# Mutating an antibody Fv against a YcfA-like protein

The binder covers one face of a helix near the N-terminus of a YcfA-like protein from Bacillota, along with neighbouring strands and loops. This surface mixes charged side chains with hydrophobic patches.

Target sequence: MKSYSSREILKILNADGWYEVNCVGDHHQFKHPIKKGKVTVPHPKKDLPIRTVKSIFKQAGINIS

Starting antibody Fv: VH: QVQLVQSGAEVKKPGASVKVSCKASGYTFTVNEMNWVRQATGQGLEWMGWMLLNSGITGYAQKFQGRVTMTRNTSISTAYMELSSLRSEDTAVYYCAREQFRDISTFTFAMDVWGQGTTVTVSS VL: QSVLTQPPSVSAAPGQKVTISCSGSSSNIGSRNVYWYQQLPGTAPKLLIYSNNKRASGIPDRFSGSKSGTSATLGITGLQTGDEADYYCGTLDRSLDGADVFGGGTKLTVL

The two are predicted to dock like this:
């Protein structure tokens, strides 16, 4: 898995239907009309750690191969 | 048919503002990022910023920070770009461009549909 | 000043081939996918190549793309007079907070 910017992660969440409900500092929080839970993305960030990217996609229920 | 149709040409004086519209049809407006790109006569492409159309999150190129505002009205599938404090060097064709998600596993995106362009002329 | 460097012009005869180079850095081409756009005179840009080497829908296979290190190349074979256009490379740049950056454009003349 290559490094990703927060903009790139946000583009995927937006396409999957996640919408912003809150922002605390640079931490944006998202909900989905159907999927449960919240997803938090630090933004703006040039490079998100791989652990953070995997955690975001796991929490969003988005499959990365 | 996927289309982006932009508002008509504008002539402005220095110090004024301009707001360009970009109406989308043929797809679900809110699933895509909208980009704004301008091109001065005889010059290359210059990226101005982006908006995530579902969430409303924006990002602006440093050069335009403080002068550009991007908005949308999802009920009419229309994106807007407003540029304030216009100068003669802002004379350009302004394009909206849809960025389409292609492949989640490779993070593949592309600006695959462009509006026809809106000419903005800034002269005294 | 373009972040990505392209030759200002190239030319070749009909039926021949050309390549158009795009030179960047580790913060852009070296770490992100490259896109190529065609802009015919008086028209909006049109996507040719995405993801370094994949053709957009409806683009003939005489258009090709490749990427190596911090450079990318657009190849066009079987040149036609209708290929006269400006060609731009583009990508994201990590050092500019993920902003899109473009090359300065290359004018192709088919002689």
């Amino acid at each position: 898995m290559k490094s990703y910017s927060s903009r790139e992660i946000l583009k995927i969440l937006n396409a999957d239907g996640w919408y912003e409900v809150n922002c605390v500092g640079d931490h944006h929080q998202f909900k989905h009309p159907i999927k449960k839970g919240k997803v938090t993305v630090p933004h703006p960030k040039k490079d998100l750690p791989i652990r953070t990217v995997k955690s975001i996609f796991k929490q969003a229920g988005i499959n990365i191969s | 048919q996927v289309q982006l149709v932009q508002s008509g040409a504008e002539v402005k004086k220095p110090g004024a503002s301009v707001k360009v519209s970009c109406k989308a049809s043929g797809y679900t407006f809110t699933v895509n990022e909208m980009n704004w790109v301008r091109q001065a006569t005889g010059q290359g492409l210059e990226w101005m910023g982006w908006m995530l159309l579902n969430s409303g999150i924006t990002g602006y190129a440093q050069k335009f920070q403080g002068r550009v505002t991007m908005t949308r009205n999802t009920s009419i599938s229309t994106a807007y770009m407003e540029l304030s404090s216009l100068r003669s060097e802002d004379t350009a064709v302004y394009y909206c461009a849809r960025e389409q998600f292609r492949d989640i596993s490779t993070f593949t995106f592309a600006m695959d549909v462009w509006g026809q362009g809106t000419t903005v002329t800034v002269s005294s | 000043q373009s972040v990505l460097t392209q030759p200002p012009s190239v030319s070749a005869a009909p039926g021949q081939k050309v390549t158009i180079s795009c030179s960047g850095s580790s913060s852009n081409i070296g770490s992100r996918n490259v896109y190529w756009y065609q802009q015919l005179p008086g028209t909006a840009p049109k996507l040719l190549i995405y993801s370094n080497n994949k053709r957009a829908s409806g683009i003939p296979d005489r258009f090709s793309g490749s990427k190596s290190g911090t450079s990318a190349t657009l190849g066009i074979t079987g040149l036609q007079t209708g290929d006269e256009a400006d060609y731009y490379c583009g990508t994201l740049d990590r050092s500019l907070d993920g902003a899109d950056v473009f090359g300065g454009g290359t004018k192709l003349t088919v002689l």

Every structure and binding effect described here is predicted by computation, not measured. Binder residues carry H: (heavy chain) or L: (light chain), and numbered residues without a prefix belong to the target. Numbering is sequential along each chain and follows no antibody scheme.

At the start, H:Glu33 and H:Glu99 form salt bridges with Arg7 and Lys11 on the helix. CDR-H2 lies around Leu10 and Asn14, CDR-H3 covers Ile12, and the light chain reaches Arg7, Glu8 and Asp47. Each candidate is built on the best design so far and compared with it, and its mutations carry forward only if it ranks higher.

## H:Asn54Tyr and H:Phe109Gln

What follows from H:Asn54Tyr in CDR-H2 with H:Phe109Gln in CDR-H3?

Result: The candidate ranks lower. H:Asn54 normally hydrogen-bonds to Asn14 and the Trp18 backbone, while H:Phe109 rests against Lys11 and Ile12. Glutamine may cover that patch poorly, but no reliable pose emerges, and neither mutation can be blamed alone.

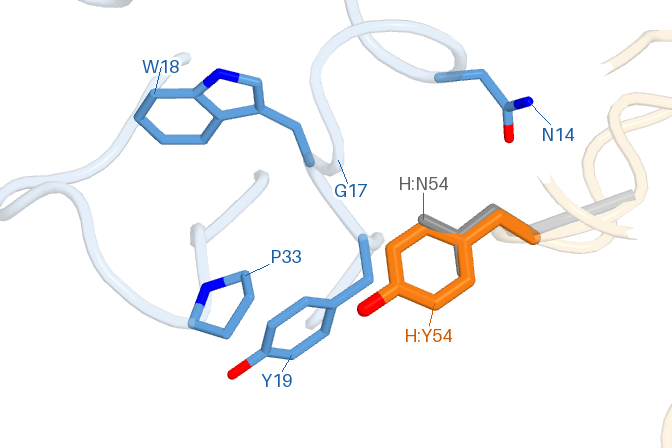
H:Asn54Tyr is shown near Asn14, Trp18 and Tyr19, with the old side chain gray, the new one orange and target residues blue. Only one of the repeated predictions is pictured each time, with dashes for its possible hydrogen bonds; the description keeps to bonds found in a majority of the models.

## H:Ser55Tyr and H:Phe107Trp

How do the larger side chains of H:Ser55Tyr and H:Phe107Trp fare?

Result: The rank is about the same. H:Ser55 offers a backbone hydrogen bond to Asn14, whereas tyrosine bonds to the Asn14 and Trp18 backbones and lies against Asn14, Tyr19 and Phe30. In CDR-H3, tryptophan keeps Ile12 but trades Tyr4, Ile9 and Phe57 for Ile62. H:Glu33 also loses its bridge to Lys11, so gains and losses may cancel.

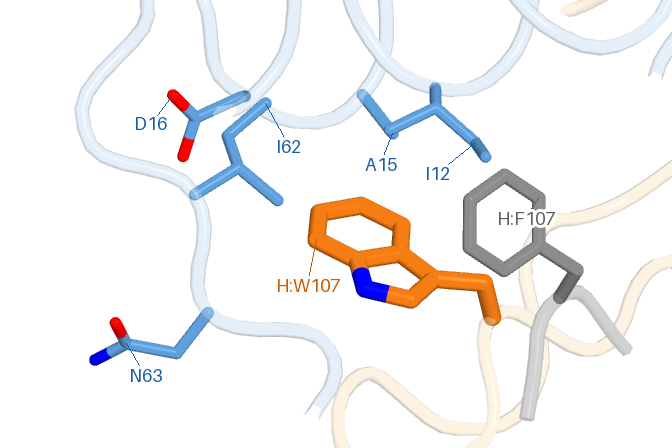
H:Phe107Trp is shown near Ile12 and Ile62, with the old binder laid onto the new pose.

## H:Leu52Tyr

Does H:Leu52Tyr suit the place where CDR-H2 meets the helix?

Result: A weaker binder is expected. Leucine fits against Leu10, Lys11 and Asn14. Tyrosine keeps Asn14, reaches Phe30 and bonds to the Trp18 backbone, but leaves Leu10 and Lys11, while H:Glu99 loses its bridge to Arg7. The helix contacts seem to be worth more than their replacements.

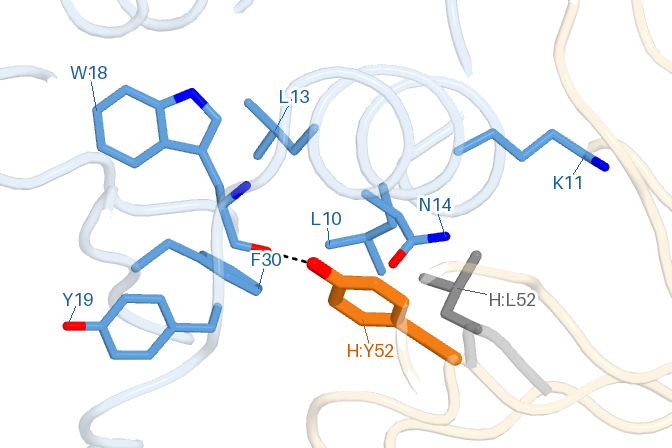
H:Leu52Tyr is shown among Leu10, Lys11, Asn14, Trp18 and Phe30.

## H:Asn35Tyr and L:Arg94Asn

What is the effect of H:Asn35Tyr in CDR-H1 with L:Arg94Asn in CDR-L3?

Result: The pair ranks far lower. It replaces a hydrogen-bond partner of Arg7 and the salt-bridge partner of Asp47. The complex cannot be modelled with confidence, so crowding at Arg7 and lost charge pairing are only plausible causes.

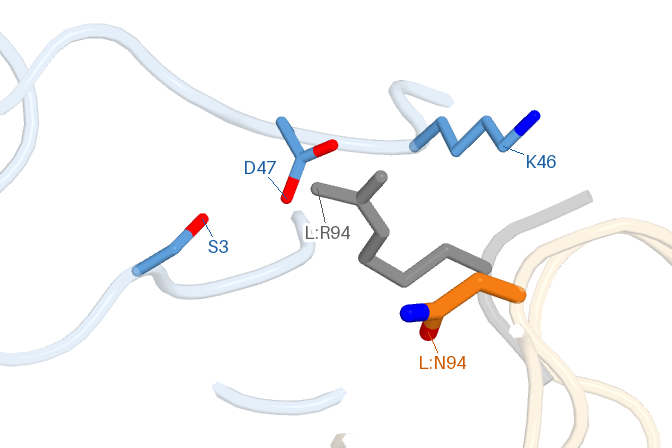
L:Arg94Asn is shown beside Ser3, Lys46 and Asp47.

## H:Glu33Trp and L:Ser95Tyr

How does the interface respond to H:Glu33Trp and L:Ser95Tyr?

Result: By the score, this candidate is inferior. H:Glu33 in CDR-H1 pairs with Arg7 and Lys11, whereas L:Ser95 in CDR-L3 only grazes Lys46. The mutations remove a charge and add bulk, but the new pose is too uncertain to show which matters.

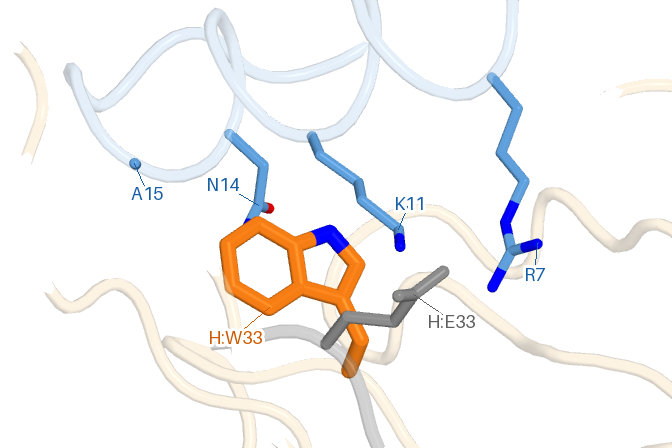
H:Glu33Trp is shown near Arg7, Lys11 and Asn14.

## L:Arg94Asn

What does L:Arg94Asn do alone?

Result: It ranks lower. No dependable pose is available, but a short, neutral asparagine cannot reproduce the salt bridge to Asp47. The larger drop in the earlier pair suggests that H:Asn35Tyr adds harm of its own.

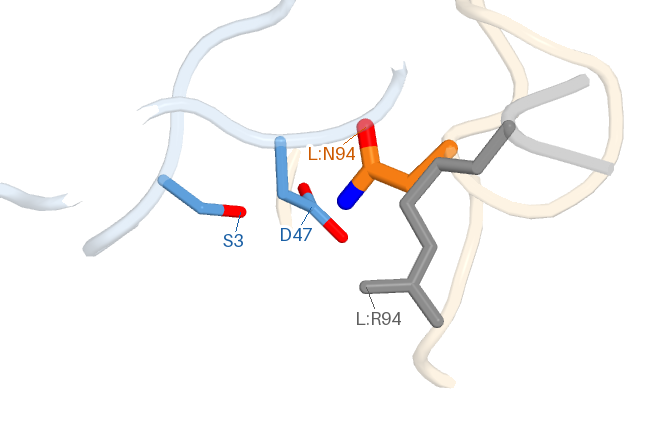
L:Arg94Asn is shown with Ser3 and Asp47.

## L:Arg32Gln and L:Asp100Glu

What happens when L:Arg32Gln removes a charge and L:Asp100Glu lengthens an acidic side chain?

Result: The candidate is expected to be a far weaker binder. L:Arg32 in CDR-L1 pairs with Glu8 and bonds to the Ser3 backbone, and L:Asp100 in CDR-L3 pairs with Arg7. Both charge and reach may matter, though the mutations are not separated and the binder's placement is unresolved.

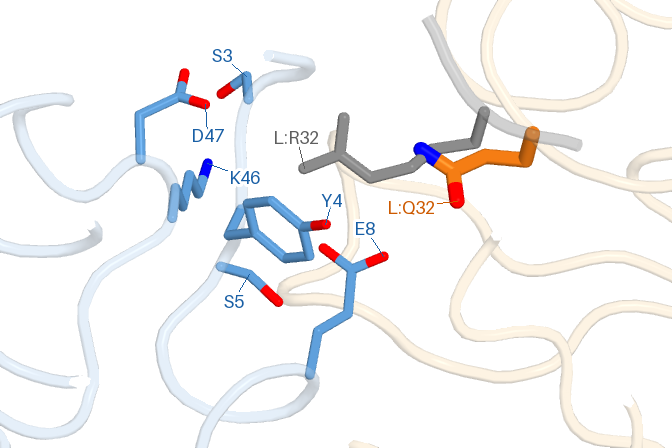
L:Arg32Gln is shown near Ser3, Ser5 and Glu8.

## L:Asp97Trp

How does L:Asp97Trp fare beside a lysine-bearing loop of the target?

Result: It ranks higher and is carried forward. Aspartate in CDR-L3 only brushes Lys46, whereas tryptophan lies against Lys45 and Lys46. Lysine has a long hydrocarbon stem beneath its charge, which probably offers the broad ring a useful surface.

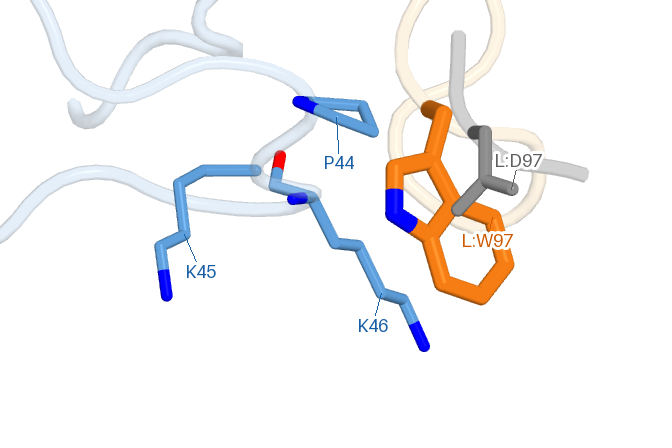
L:Asp97Trp is shown beside Pro44, Lys45 and Lys46.

## H:Phe107Leu

Does removing the ring with H:Phe107Leu matter?

Result: The rank is essentially unchanged, so phenylalanine stays. In the best design so far it contacts Tyr4 and Ile12, and leucine does the same. This packing apparently needs no aromatic ring.

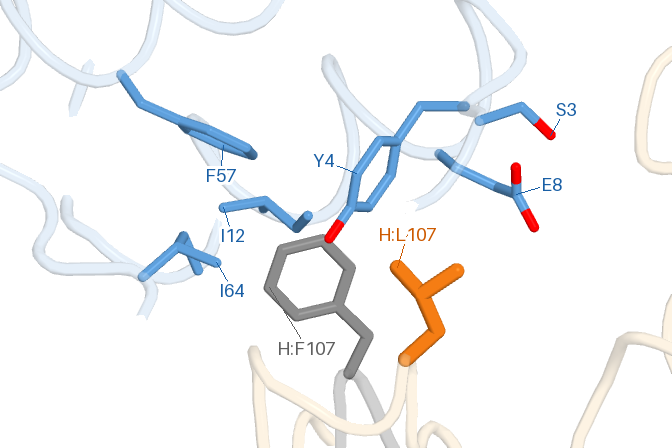
H:Phe107Leu is shown near Tyr4, Ile12 and Phe57.

## H:Ile57Ser

What comes of a small polar residue in CDR-H2, through H:Ile57Ser?

Result: The mutant is inferior by the score. Isoleucine spans Leu10 and the strand residues Glu20, His28 and Phe30. Serine scarcely reaches Glu20 and His28, so lost packing is the likely cost.

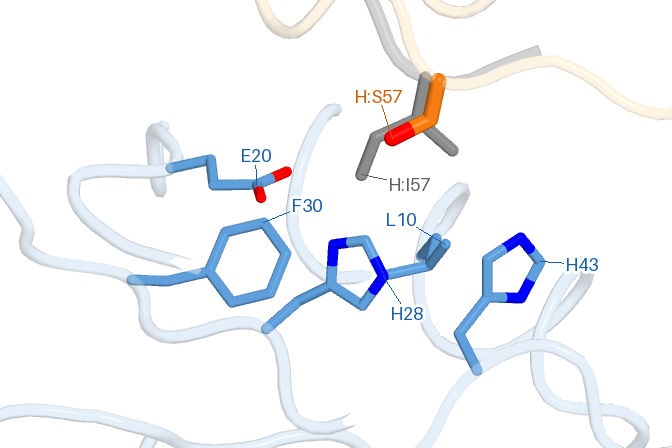
H:Ile57Ser is shown among Leu10, Glu20, His28 and Phe30.

## H:Glu33Tyr

How does H:Glu33Tyr fare opposite the basic side of the helix?

Result: It ranks about level and is not kept. The salt bridges to Arg7 and Lys11 give way to hydrogen bonds with the Lys11 and Ala15 backbones and packing against Lys11 and Asn14. These appear to compensate for the charge.

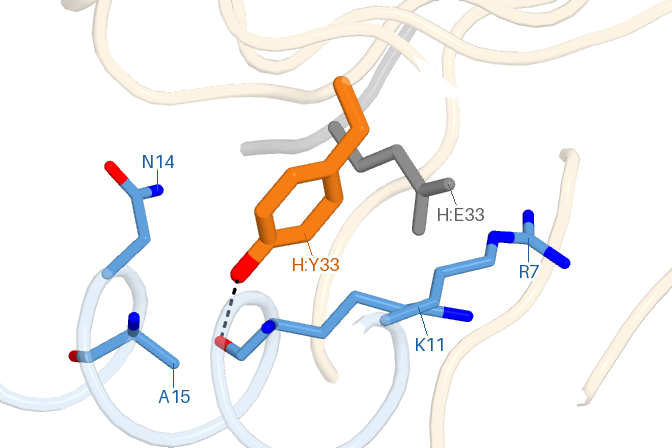
H:Glu33Tyr is shown with Arg7, Lys11, Asn14 and Ala15.

## H:Asn54Met

What does a flexible, nonpolar side chain bring in H:Asn54Met?

Result: The rank hardly moves. In the best design so far, asparagine only skims Asn14, Trp18 and Tyr19. Methionine settles against Tyr19, a peripheral contact that seems to add little.

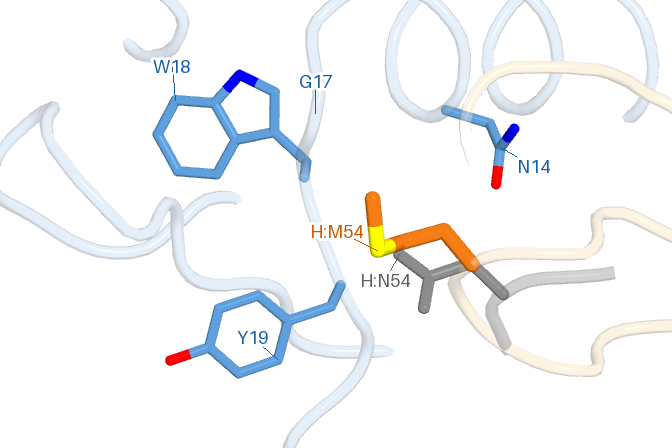
H:Asn54Met is shown near Asn14, Trp18 and Tyr19.

## H:Val31Arg and H:Ile104Thr

What follows when H:Val31Arg and H:Ile104Thr make CDR-H1 and CDR-H3 more polar?

Result: The candidate is superior by the score, and both mutations are kept. Valine's backbone hydrogen bond to Asn14 gives way to glancing arginine contacts from Asn14 to Gly17. H:Ile104 grazes Ile62 and Asn63, while threonine makes no lasting contact. H:Phe107 gains packing against Ile62, but the contacts do not clearly explain the improvement.

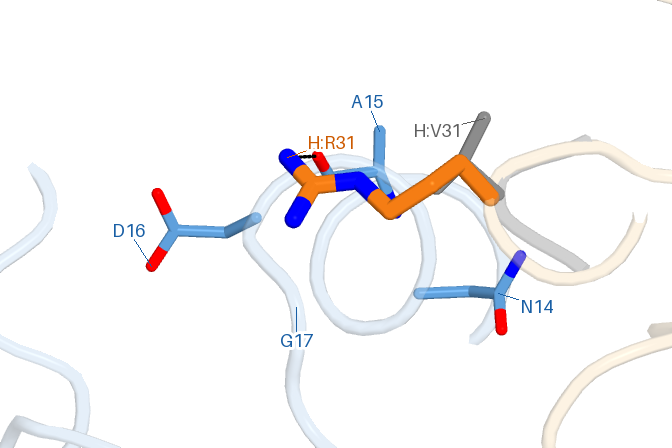
H:Val31Arg is shown beside Asn14, Ala15, Asp16 and Gly17.

## L:Trp97Asp

In this new background, what does restoring aspartate with L:Trp97Asp do?

Result: It ranks far lower. Aspartate still touches Lys46 but gives up tryptophan's contact with Lys45. Although an acid looks a natural partner for lysines, this loop appears to favor broad packing.

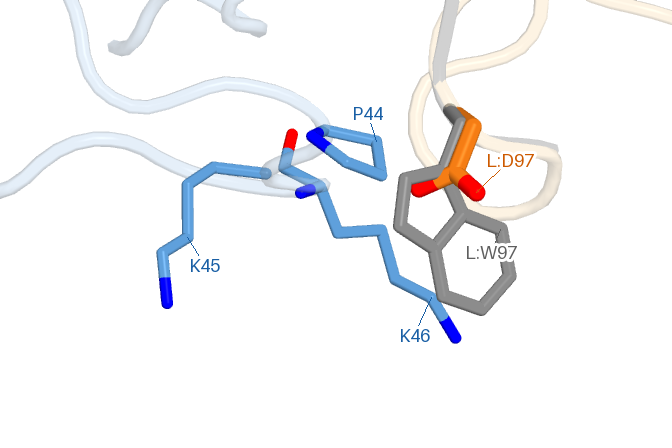
L:Trp97Asp is shown with Pro44, Lys45 and Lys46.

## H:Leu52Asn and H:Arg102Leu

How does H:Leu52Asn fare together with H:Arg102Leu?

Result: Predicted binding is weaker. Asparagine keeps Asn14 but loses Leu10, and the contacts of H:Glu33 with Lys11 (a salt bridge) and H:Trp47 with Arg7 disappear. Neither H:Arg102 nor its replacement in CDR-H3 steadily touches the target, which points toward H:Leu52Asn without isolating it.

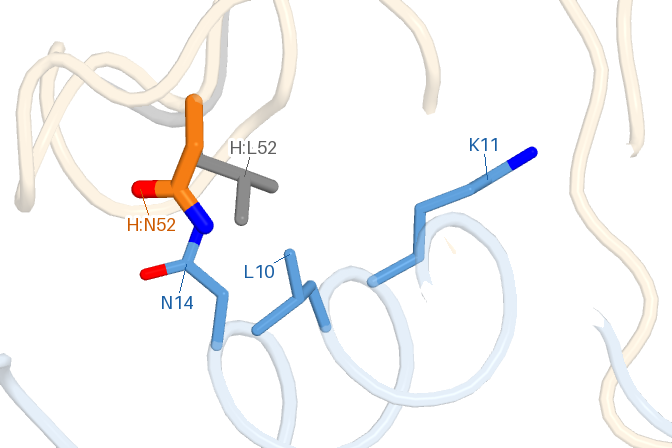
H:Leu52Asn is shown near Leu10, Lys11 and Asn14.

## H:Leu52Asn and H:Phe107His

What if H:Leu52Asn is paired with H:Phe107His?

Result: This candidate ranks lower too. Asparagine again loses Leu10, with the same losses at H:Glu33 and H:Trp47. Histidine keeps Ile12 but drops phenylalanine's contacts with Ile62 and Ile64. Reduced hydrophobic packing is a plausible cause, and the shared H:Leu52Asn is the main suspect.

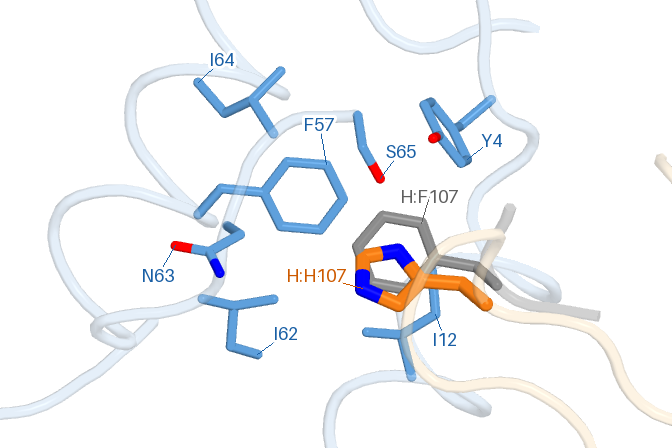
H:Phe107His is shown near Ile12, Ile62, Asn63 and Ile64.

## H:Phe101Leu and H:Phe107His

What comes of changing CDR-H3 with H:Phe101Leu and H:Phe107His?

Result: The pair ranks higher and is carried forward. Leucine preserves the contact with Ala15. Histidine keeps Ile12 and exchanges packing against Ile62 and Ile64 for a hydrogen bond to the Asn63 backbone. That bond may help, but neither mutation is tested alone. Salt bridges from H:Glu33 to Lys11 and H:Glu99 to Arg7 are lost, so the contacts explain the gain only partly.

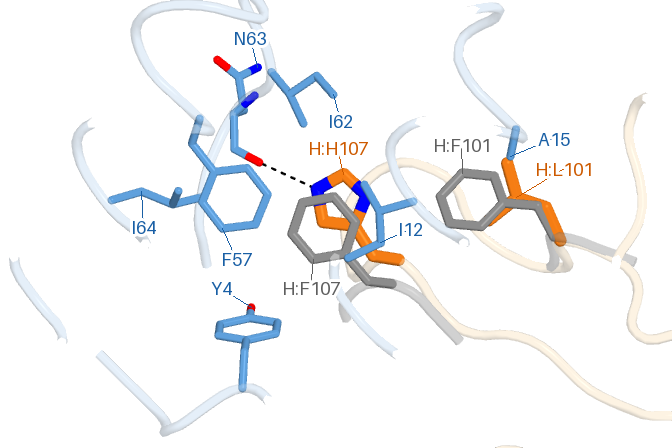
H:Phe107His and H:Phe101Leu are shown with Ile12, Ala15, Ile62 and Asn63.

## The best design overall

The best design carries H:Val31Arg, H:Phe101Leu, H:Ile104Thr, H:Phe107His and L:Asp97Trp. It ranks far higher than the start, and its interface is predicted with confidence. In this model, H:Arg31 hydrogen-bonds to Asn14 and the Ala15 backbone.

Final sequence: VH: QVQLVQSGAEVKKPGASVKVSCKASGYTFTRNEMNWVRQATGQGLEWMGWMLLNSGITGYAQKFQGRVTMTRNTSISTAYMELSSLRSEDTAVYYCAREQLRDTSTHTFAMDVWGQGTTVTVSS VL: QSVLTQPPSVSAAPGQKVTISCSGSSSNIGSRNVYWYQQLPGTAPKLLIYSNNKRASGIPDRFSGSKSGTSATLGITGLQTGDEADYYCGTLDRSLWGADVFGGGTKLTVL

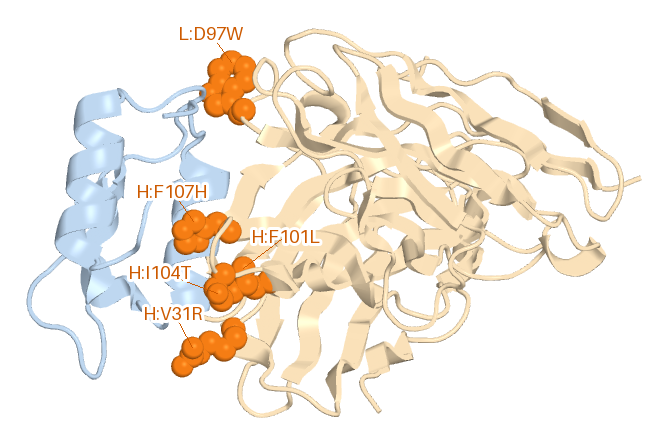
The whole complex is shown with the target pale blue, the binder pale orange and side chains that differ from the start as orange spheres.

## What this target wants from a binder

The predictions favor polar partners for the target's charges: H:Glu33, H:Asn35 and L:Asp100 around Arg7, H:Glu99 at Lys11, L:Arg32 at Glu8 and L:Arg94 at Asp47. Not every charge is essential, since tyrosine can stand in for H:Glu33.

Around this network, they favor aliphatic side chains at H:Leu52 and H:Ile57, covering Leu10 and the adjoining strands, and the broad ring of L:Trp97 against Pro44, Lys45 and Lys46. H:Phe109 and H:His107 cover Ile12, and the latter position accepts several kinds of side chain.

The predictions argue against shrinking H:Ile57 to serine, replacing H:Leu52 with tyrosine or probably asparagine, changing L:Arg94 to asparagine, and swapping L:Trp97 for an acid merely because lysines lie nearby. Paired mutations also suggest caution with bulk at H:Asn35 and with changes to H:Phe109, L:Arg32 and L:Asp100.